Student: The target is the translationally-controlled tumor protein homolog from Wallemia ichthyophaga. Its site combines strands, loops and a helix, and our starting design is a 77-residue minibinder.

Target sequence: MAYDLDFKVFTDVVSGDELASDAYPMKEEGPFLTIDCEVITVGGEGADIGGDEGGVDDSKEQKINLVHSFGLKQTQFDKKSYTVHLKDYMKNVVDHLKANNPERVDGFKAEAQAGLKELLSKFGDLEFFMGESLSTDGQVALLNYREDGITPYFTLWKDGLKGQKI

Starting binder: SSPAEEALIAFIEFLKNGPGYDFDSPEFKEAVKKFKKLSKKEQEEVKEIVLKKMKRVLKGSYEYYKEKFEKELKKNQ

Here is the predicted structure of the unmutated complex.
Amino acid sequence: MAYDLDFKVFTDVVSGDELASDAYPMKEEGPFLTIDCEVITVGGEGADIGGDEGGVDDSKEQKINLVHSFGLKQTQFDKKSYTVHLKDYMKNVVDHLKANNPERVDGFKAEAQAGLKELLSKFGDLEFFMGESLSTDGQVALLNYREDGITPYFTLWKDGLKGQKI
Amino acid sequence: SSPAEEALIAFIEFLKNGPGYDFDSPEFKEAVKKFKKLSKKEQEEVKEIVLKKMKRVLKGSYEYYKEKFEKELKKNQ
């Protein structure tokens, strides 16, 4: 109990895409699951980049670890298109909840309405990522930065995720 | 539980809740200390299990973290 050797991978209940795992620090916040991330260097891993001075190594890329892990793909939304997409996604989440946890449905609807309002209030700060399959039916993962201006974090819709032990 | 199991548990606990896998943390250093007390055969067995789990949960980011993990295991050899 004090140590659980099993990890979980979190999949979108609508698209089936894997969006996160508990190898990442996660926190529940109302209707959301938030995940703190970090920027990693890809394509030039090796702590010892010795003797290479004065130039940007164009073979290296900076990527957010969660994005690279799960193959998330950046996309664009405006407030109207996001709201339309999210309402369609929420209908599918409600159908999922009706089948699997019907007591949650009313709570989800109330929290989701409040959650959408919160997201729209900070919409200009958000960046948008689809799951690896590019499914238009899946949720859009939302990137922002913590108050330190350095720590990237993702926000996911909690009721649209299913944890699977692996 | 055996010393090999204790080292494995320590690594897994570090991996599940590490804030960006802080390889300078006391938790990671204690796990490495336990690991280095194992025989070389046991070290390879524990490392293989840890790397397999890392690969499954980090997926595309696995190679980045594997390289850092292996480098830290070689320190103070």
């Amino acid at each position: 109990m004090a140590y659980d050797l099993d990890f979980k991978v979190f999949t979108d209940v609508v698209s089936g895409d894997e969006l996160a795992s508990d190898a990442y620090p996660m926190k529940e916040e109302g209707p959301f699951l938030t995940i703190d991330c970090e920027v990693i260097t890809v394509g030039g891993e090796g702590a010892d980049i010795g003797g290479d001075e004065g130039g940007v190594d164009d073979s290296k890329e900076q990527k957010i670890n969660l994005v690279h892990s799960f193959g998330l793909k950046q996309t664009q939304f405006d407030k109207k298109s996001y709201t339309v997409h999210l309402k369609d996604y929420m209908k599918n989440v409600v159908d999922h909840l009706k089948a699997n946890n019907p007591e949650r449905v009313d709570g989800f609807k109330a929290e989701a309405q409040a959650g959408l309002k919160e997201l729209l209030s900070k919409f200009g700060d958000l960046e948008f990522f689809m799951g690896e399959s590019l499914s238009t039916d899946g949720q859009v993962a939302l990137l922002n930065y913590r108050e330190d201006g350095i720590t990237p974090y993702f926000t996911l819709w909690k009721d649209g995720l299913k944890g699977q032990k692996i | 539980s055996s010393p090999a199991e204790e080292a494995l548990i320590a690594f897994i606990e570090f991996l599940k809740n590490g804030p960006g896998y802080d390889f300078d943390s006391p938790e990671f250093k204690e796990a490495v200390k336990k690991f280095k007390k194992l025989s070389k055969k046991e070290q390879e067995e524990v490392k293989e299990i840890v790397l397999k789990k890392m690969k499954r949960v980090l997926k595309g980011s696995y190679e980045y973290y594997k390289e850092k993990f292996e480098k830290e295991l070689k320190k103070n050899q």

Tutor: Bear in mind that every structure and change in binding here is computed, not measured.

Student: Binder Ser61 hydrogen-bonds to target Asn65 and Ser69, while binder Tyr64 rests against target Ile40 and Thr41. Could Ser61Asp + Tyr64Lys cost the binder some grip?

Tutor: Yes, the predicted grip loosens greatly. No reliable binding arrangement emerges, so there are no new contacts to interpret, and neither substitution can be singled out.

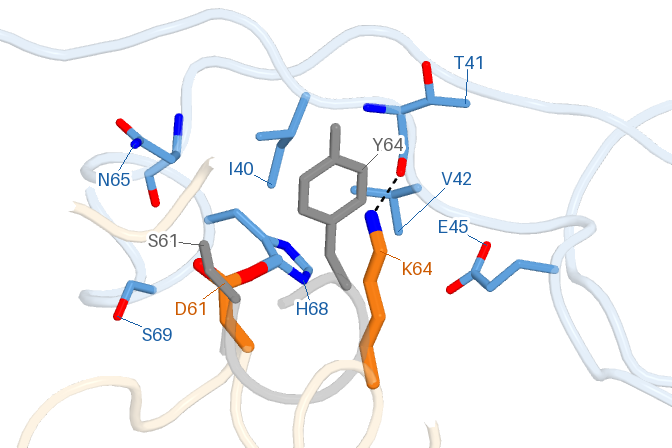
Ser61Asp + Tyr64Lys near target Ile40, Thr41, Asn65 and Ser69, with old side chains gray, new ones orange and target residues blue. Only one of the repeated predictions is pictured each time, with dashes for its possible hydrogen bonds; only those that persist from model to model count as bonds in the text.

Student: Binder Glu13 touches target Tyr3, and binder Tyr21 hydrogen-bonds to the backbone of target Ala23. Does Glu13Asn + Tyr21Leu hold on as well as before?

Tutor: Yes, and even better in the prediction, so it becomes the baseline. Neither new residue keeps a steady contact, and binder Val57 loses target Ile166. The contacts don't explain this gain.

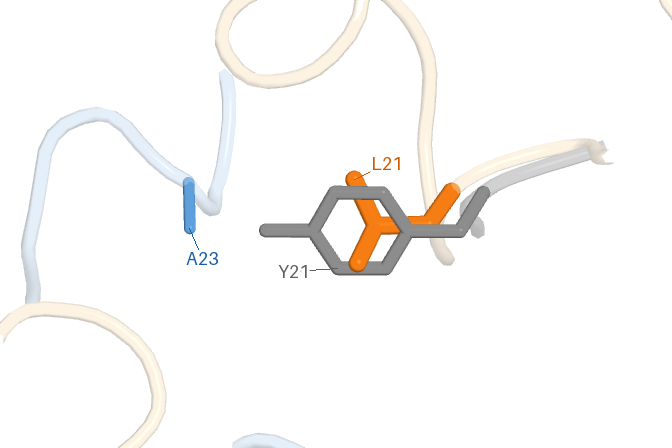
Tyr21Leu beside target Ala23.

Student: Binder Pro19 has no lasting contact, while Tyr64 leans on target Ile40. Is Pro19Gln + Tyr64Gly going to bind worse?

Tutor: Yes, predicted binding is far worse. Neither replacement engages the target. Glycine probably hurts by removing the ring's packing and making the fourth helix less stable, though losing proline may contribute.

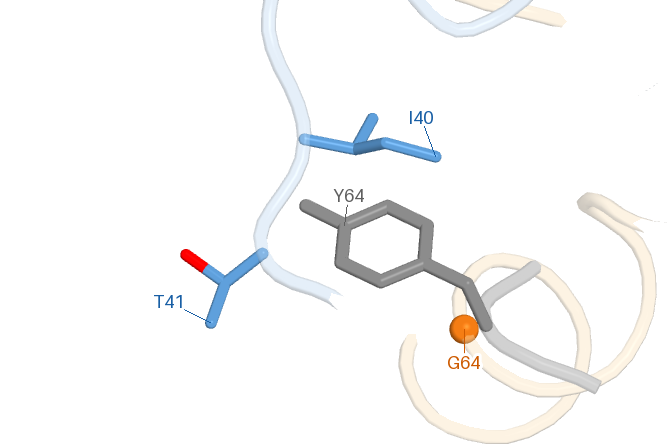
Tyr64Gly near target Ile40 and Thr41.

Student: Binder Leu15 touches target Phe7, and binder Lys59 forms a salt bridge with target Glu18 while lying against Phe70. Would switching to Leu15Met + Lys59Leu improve our hit?

Tutor: No, it's a large predicted setback. Methionine keeps the Phe7 contact, and Leu59 meets target Ser69 and Phe70. Leucine cannot pair with a negative charge, so the missing salt bridge is a likely cause. Binder Val57 and Leu58 also lose some packing.

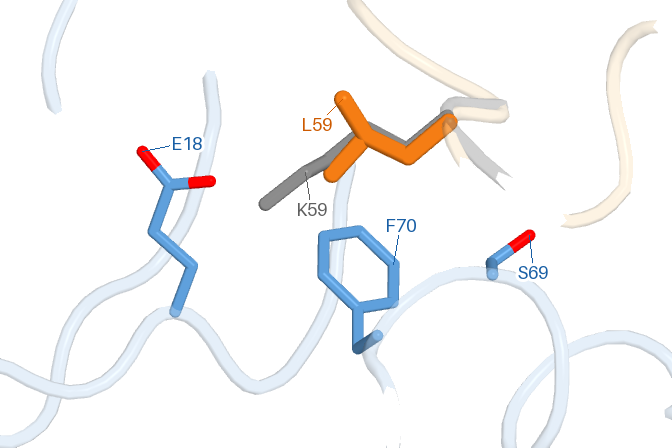
Lys59Leu with target Glu18, Ser69 and Phe70.

Student: Binder Ile12 contacts target Leu5 and Phe7, and binder Val57 sits against target Phe7, Ser21 and Ala23. Does Ile12Asp + Val57Leu weaken or strengthen the association?

Tutor: It strengthens the modelled association, and both substitutions join the baseline. Asp12 keeps only Phe7, while Leu57 retains valine's partners and also reaches target Ile166. Binder Lys16 gains a salt bridge to target Asp22, though binder Lys53 loses a hydrogen bond to target Leu5. The longer leucine plausibly fills this patch better.

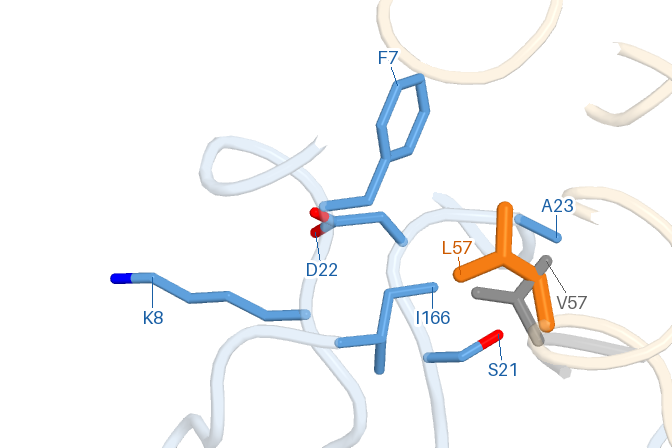
Val57Leu among target Phe7, Ser21, Ala23 and Ile166.

Student: Binder Ser1 has no steady partner, and Leu57 has those just described. Could Ser1Gln + Leu57Val cost us some grip?

Tutor: Yes, the computed grip loosens sharply. Gln1 stays unengaged, and valine loses packing against target Ser21 and Ile166. That points to leucine's reach mattering, at least alongside binder Asp12.

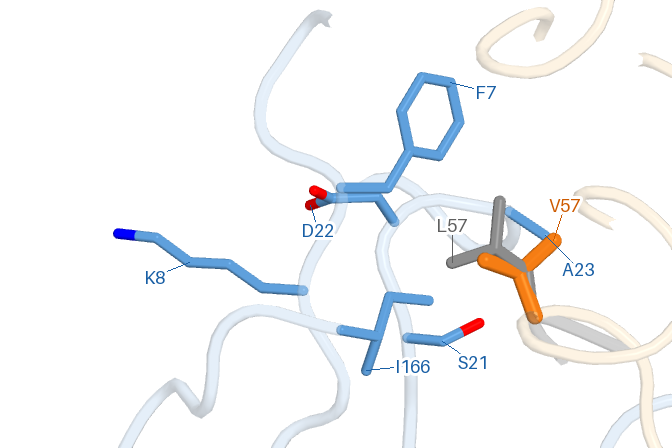
Leu57Val among target Phe7, Ser21, Ala23 and Ile166.

Student: Binder Leu58 lies against target Ala23 and Tyr24, and binder Tyr64 against target Ile40. Does Leu58Phe + Tyr64Phe still hold on as well?

Tutor: No, it is predicted to hold less well. Both rings keep the old partners, but binder Leu57 loses packing against target Ser21. Extra bulk at 58 may disturb its neighbor, or the tyrosine hydroxyl may matter.

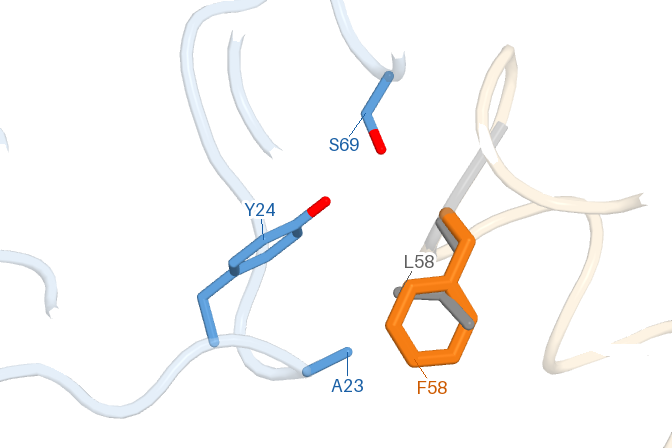
Leu58Phe near target Ala23, Tyr24 and Ser69.

Student: Starting from those same baseline contacts, is Leu58Phe + Tyr64Lys going to bind worse?

Tutor: Yes, far worse by prediction. Lys64 trades target Ile40 for a hydrogen bond to the Thr41 backbone. The binder shifts, bringing its Pro19 into contact while its Lys16 and Ser61 lose bonds to the target backbone. The previous trial shares Phe58, so lysine accounts for the further drop, probably because it lacks the ring.

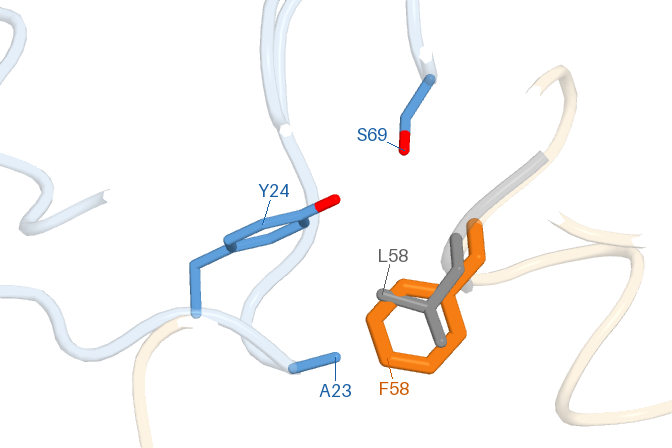
Leu58Phe, from the pairing with Tyr64Lys, near target Ala23, Tyr24 and Ser69.

Student: Binder Gly18 and Leu21 only graze target Pro25 and Ala23, respectively. Would adopting Gly18Asp + Leu21Trp improve our hit?

Tutor: No, it's a lateral change in predicted binding, so the baseline stays. Asp18 finds no steady partner, while Trp21 rests on Ala23 and hydrogen-bonds to its backbone. Binder Pro19 gains packing and Lys16 loses some. Extra contact from this loop seems to buy little.

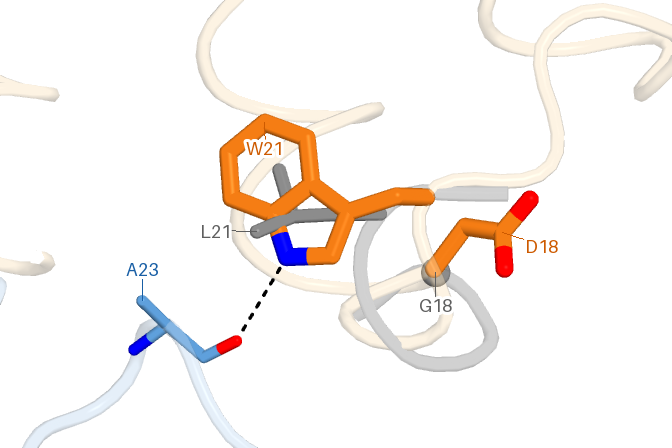
Gly18Asp + Leu21Trp with target Ala23.

Student: Binder Lys52 makes no lasting contact, and Tyr64 touches target Ile40. Does Lys52Tyr + Tyr64Leu weaken or strengthen the association?

Tutor: It greatly weakens the computed association. Tyr52 brushes target Ile166, and Leu64 meets target Ile49 instead of Ile40. Binder Ser61 and Tyr65 lose hydrogen bonds to target Asn65 and Glu38, respectively, suggesting that Tyr64 helps seat their helix.

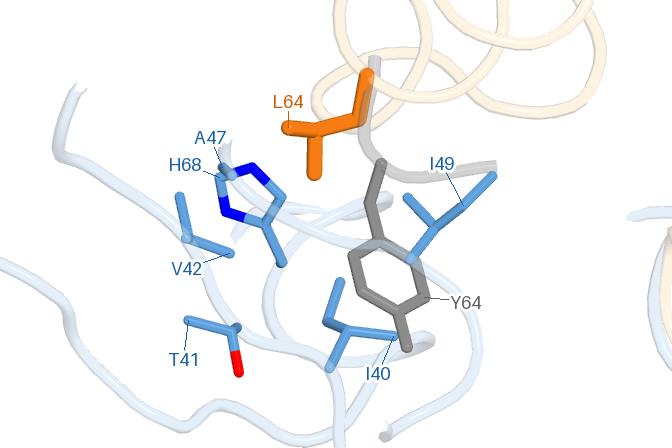
Tyr64Leu near target Ile40 and Ile49.

Student: Binder Arg56 forms a salt bridge with target Glu18 and touches Ile166, while binder Tyr64 has its usual partner, Ile40. Could Arg56Ile + Tyr64Ile cost some grip?

Tutor: Yes, the predicted grip is much looser. Ile56 keeps Ile166 without the bridge, and Ile64 contacts target Ile40 and Val42. A branched side chain may be a poor substitute for a flat ring, though the lost charge could contribute.

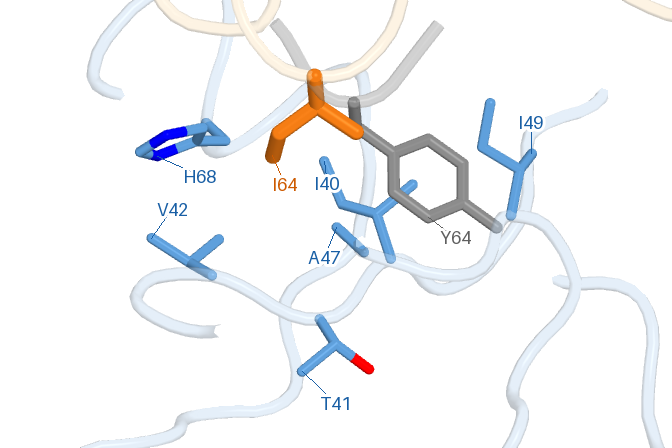
Tyr64Ile near target Ile40 and Val42.

Student: Binder Lys16 bonds to the target's Asp6 backbone, pairs with Asp22 and touches Phe7. Binder Ser61 bonds to target Asn65 and Ser69. Does Lys16Gln + Ser61Gly hold on as well?

Tutor: No, it is expected to hold less well. Gln16 keeps only Phe7, Gly61 skims target His68 and Ser69, and binder Arg56 loses its bridge. Lost polar bonds probably explain it, but the two effects can't be separated.

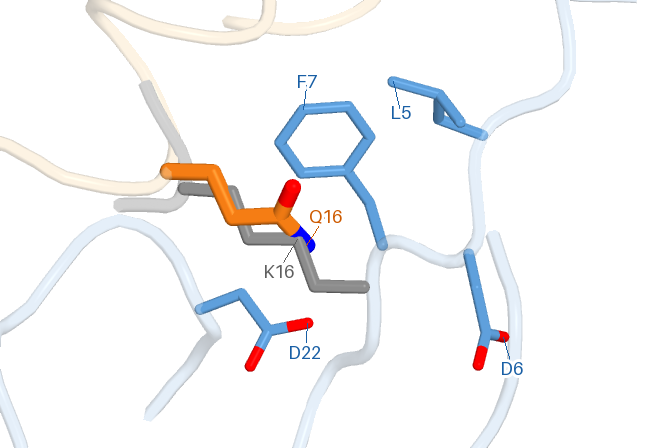
Lys16Gln with target Asp6, Phe7 and Asp22.

Student: Binder Asp12 touches target Phe7, and binder Arg56 engages target Glu18 and Ile166. Would swapping the baseline for Asp12Tyr + Arg56Leu be an improvement?

Tutor: No, the prediction is about level. Tyr12 spreads across target Tyr3, Leu5 and Phe7, while Leu56 keeps only Ile166. Either added packing offsets the lost bridge, or neither matters much.

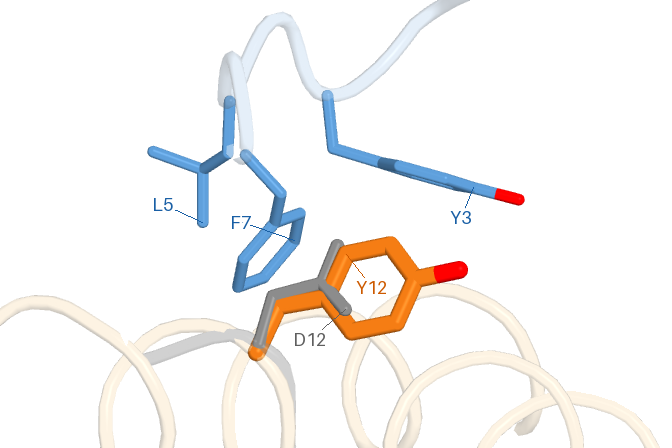
Asp12Tyr beside target Tyr3, Leu5 and Phe7.

Student: Binder Leu15 contacts target Phe7, and the backbone of binder Gly60 bonds to target His68 and Ser69. Does Leu15Met + Gly60Asn weaken or strengthen the association?

Tutor: Neither, as modelled, so the baseline stands. Met15 keeps Phe7, and Asn60 preserves the backbone bonds while adding packing and a bond to His68. Methionine appears tolerated, which supports blaming Lys59Leu in the earlier trial.

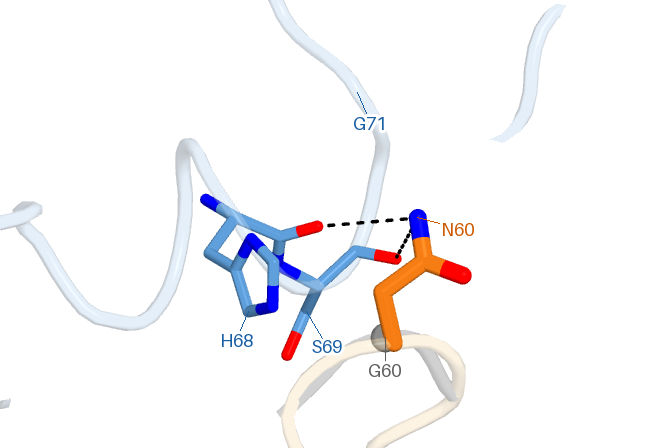
Gly60Asn beside target His68 and Ser69.

Student: Binder Arg56 meets target Glu18 and Ile166, and binder Leu57 nestles among target Phe7, Ser21, Ala23 and Ile166. Could Arg56Trp + Leu57Tyr cost some grip?

Tutor: Yes, the predicted grip loosens greatly. Trp56 keeps Ile166 but loses the bridge. Tyr57 leaves Ala23, reaches target Lys8 and Val9, and bonds to the Phe7 backbone. Despite those new contacts, adjacent large rings may fit poorly here.

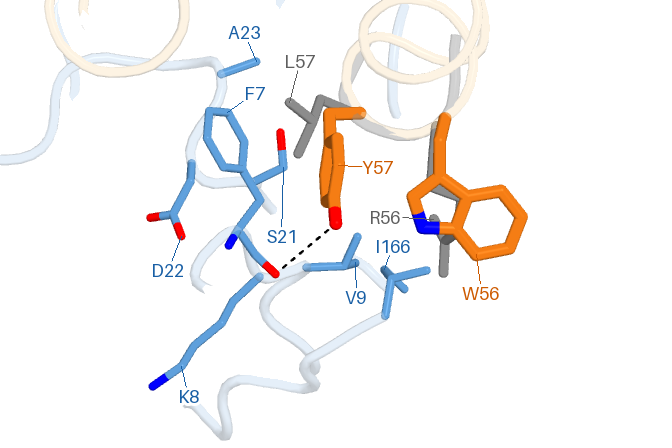
Arg56Trp + Leu57Tyr near target Phe7, Lys8, Val9, Ser21 and Ile166.

Student: Which design comes out best overall?

Tutor: The one carrying Ile12Asp + Glu13Asn + Tyr21Leu + Val57Leu. It is predicted to bind far better than the start, with a confidently modelled interface.

Final binder: SSPAEEALIAFDNFLKNGPGLDFDSPEFKEAVKKFKKLSKKEQEEVKEIVLKKMKRLLKGSYEYYKEKFEKELKKNQ

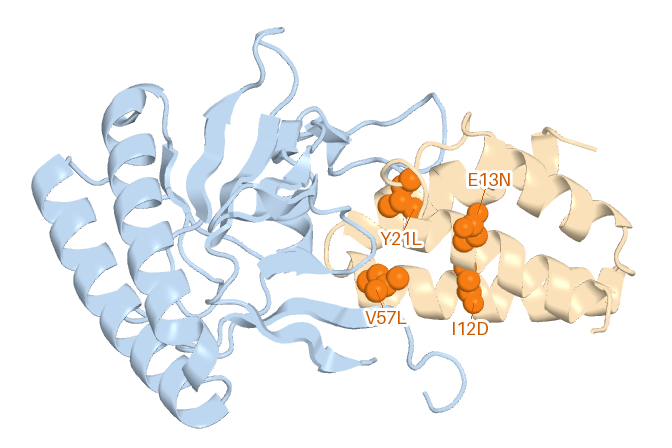
The final complex, with the target pale blue, the binder pale orange and side chains that differ from the start as orange spheres.

Student: So what does this target want from a binder?

Tutor: The predictions favor medium-sized hydrophobic side chains at the center: Leu57 against target Phe7, Ser21, Ala23 and Ile166, and Leu58 against target Ala23 and Tyr24. They also favor Tyr64 on target Ile40, since every trial replacing it fares worse, although always with a second substitution.

Around that packing, they favor positive Lys16 and Lys59 facing target Asp22 and Glu18, and a small polar Ser61 bonding to target Asn65 and Ser69. Binder positions 12, 15, 21 and 60 look more tolerant. They argue against shrinking Leu57, crowding positions 56 to 58 with rings, removing the ring at 64, or giving up those lysines' charges.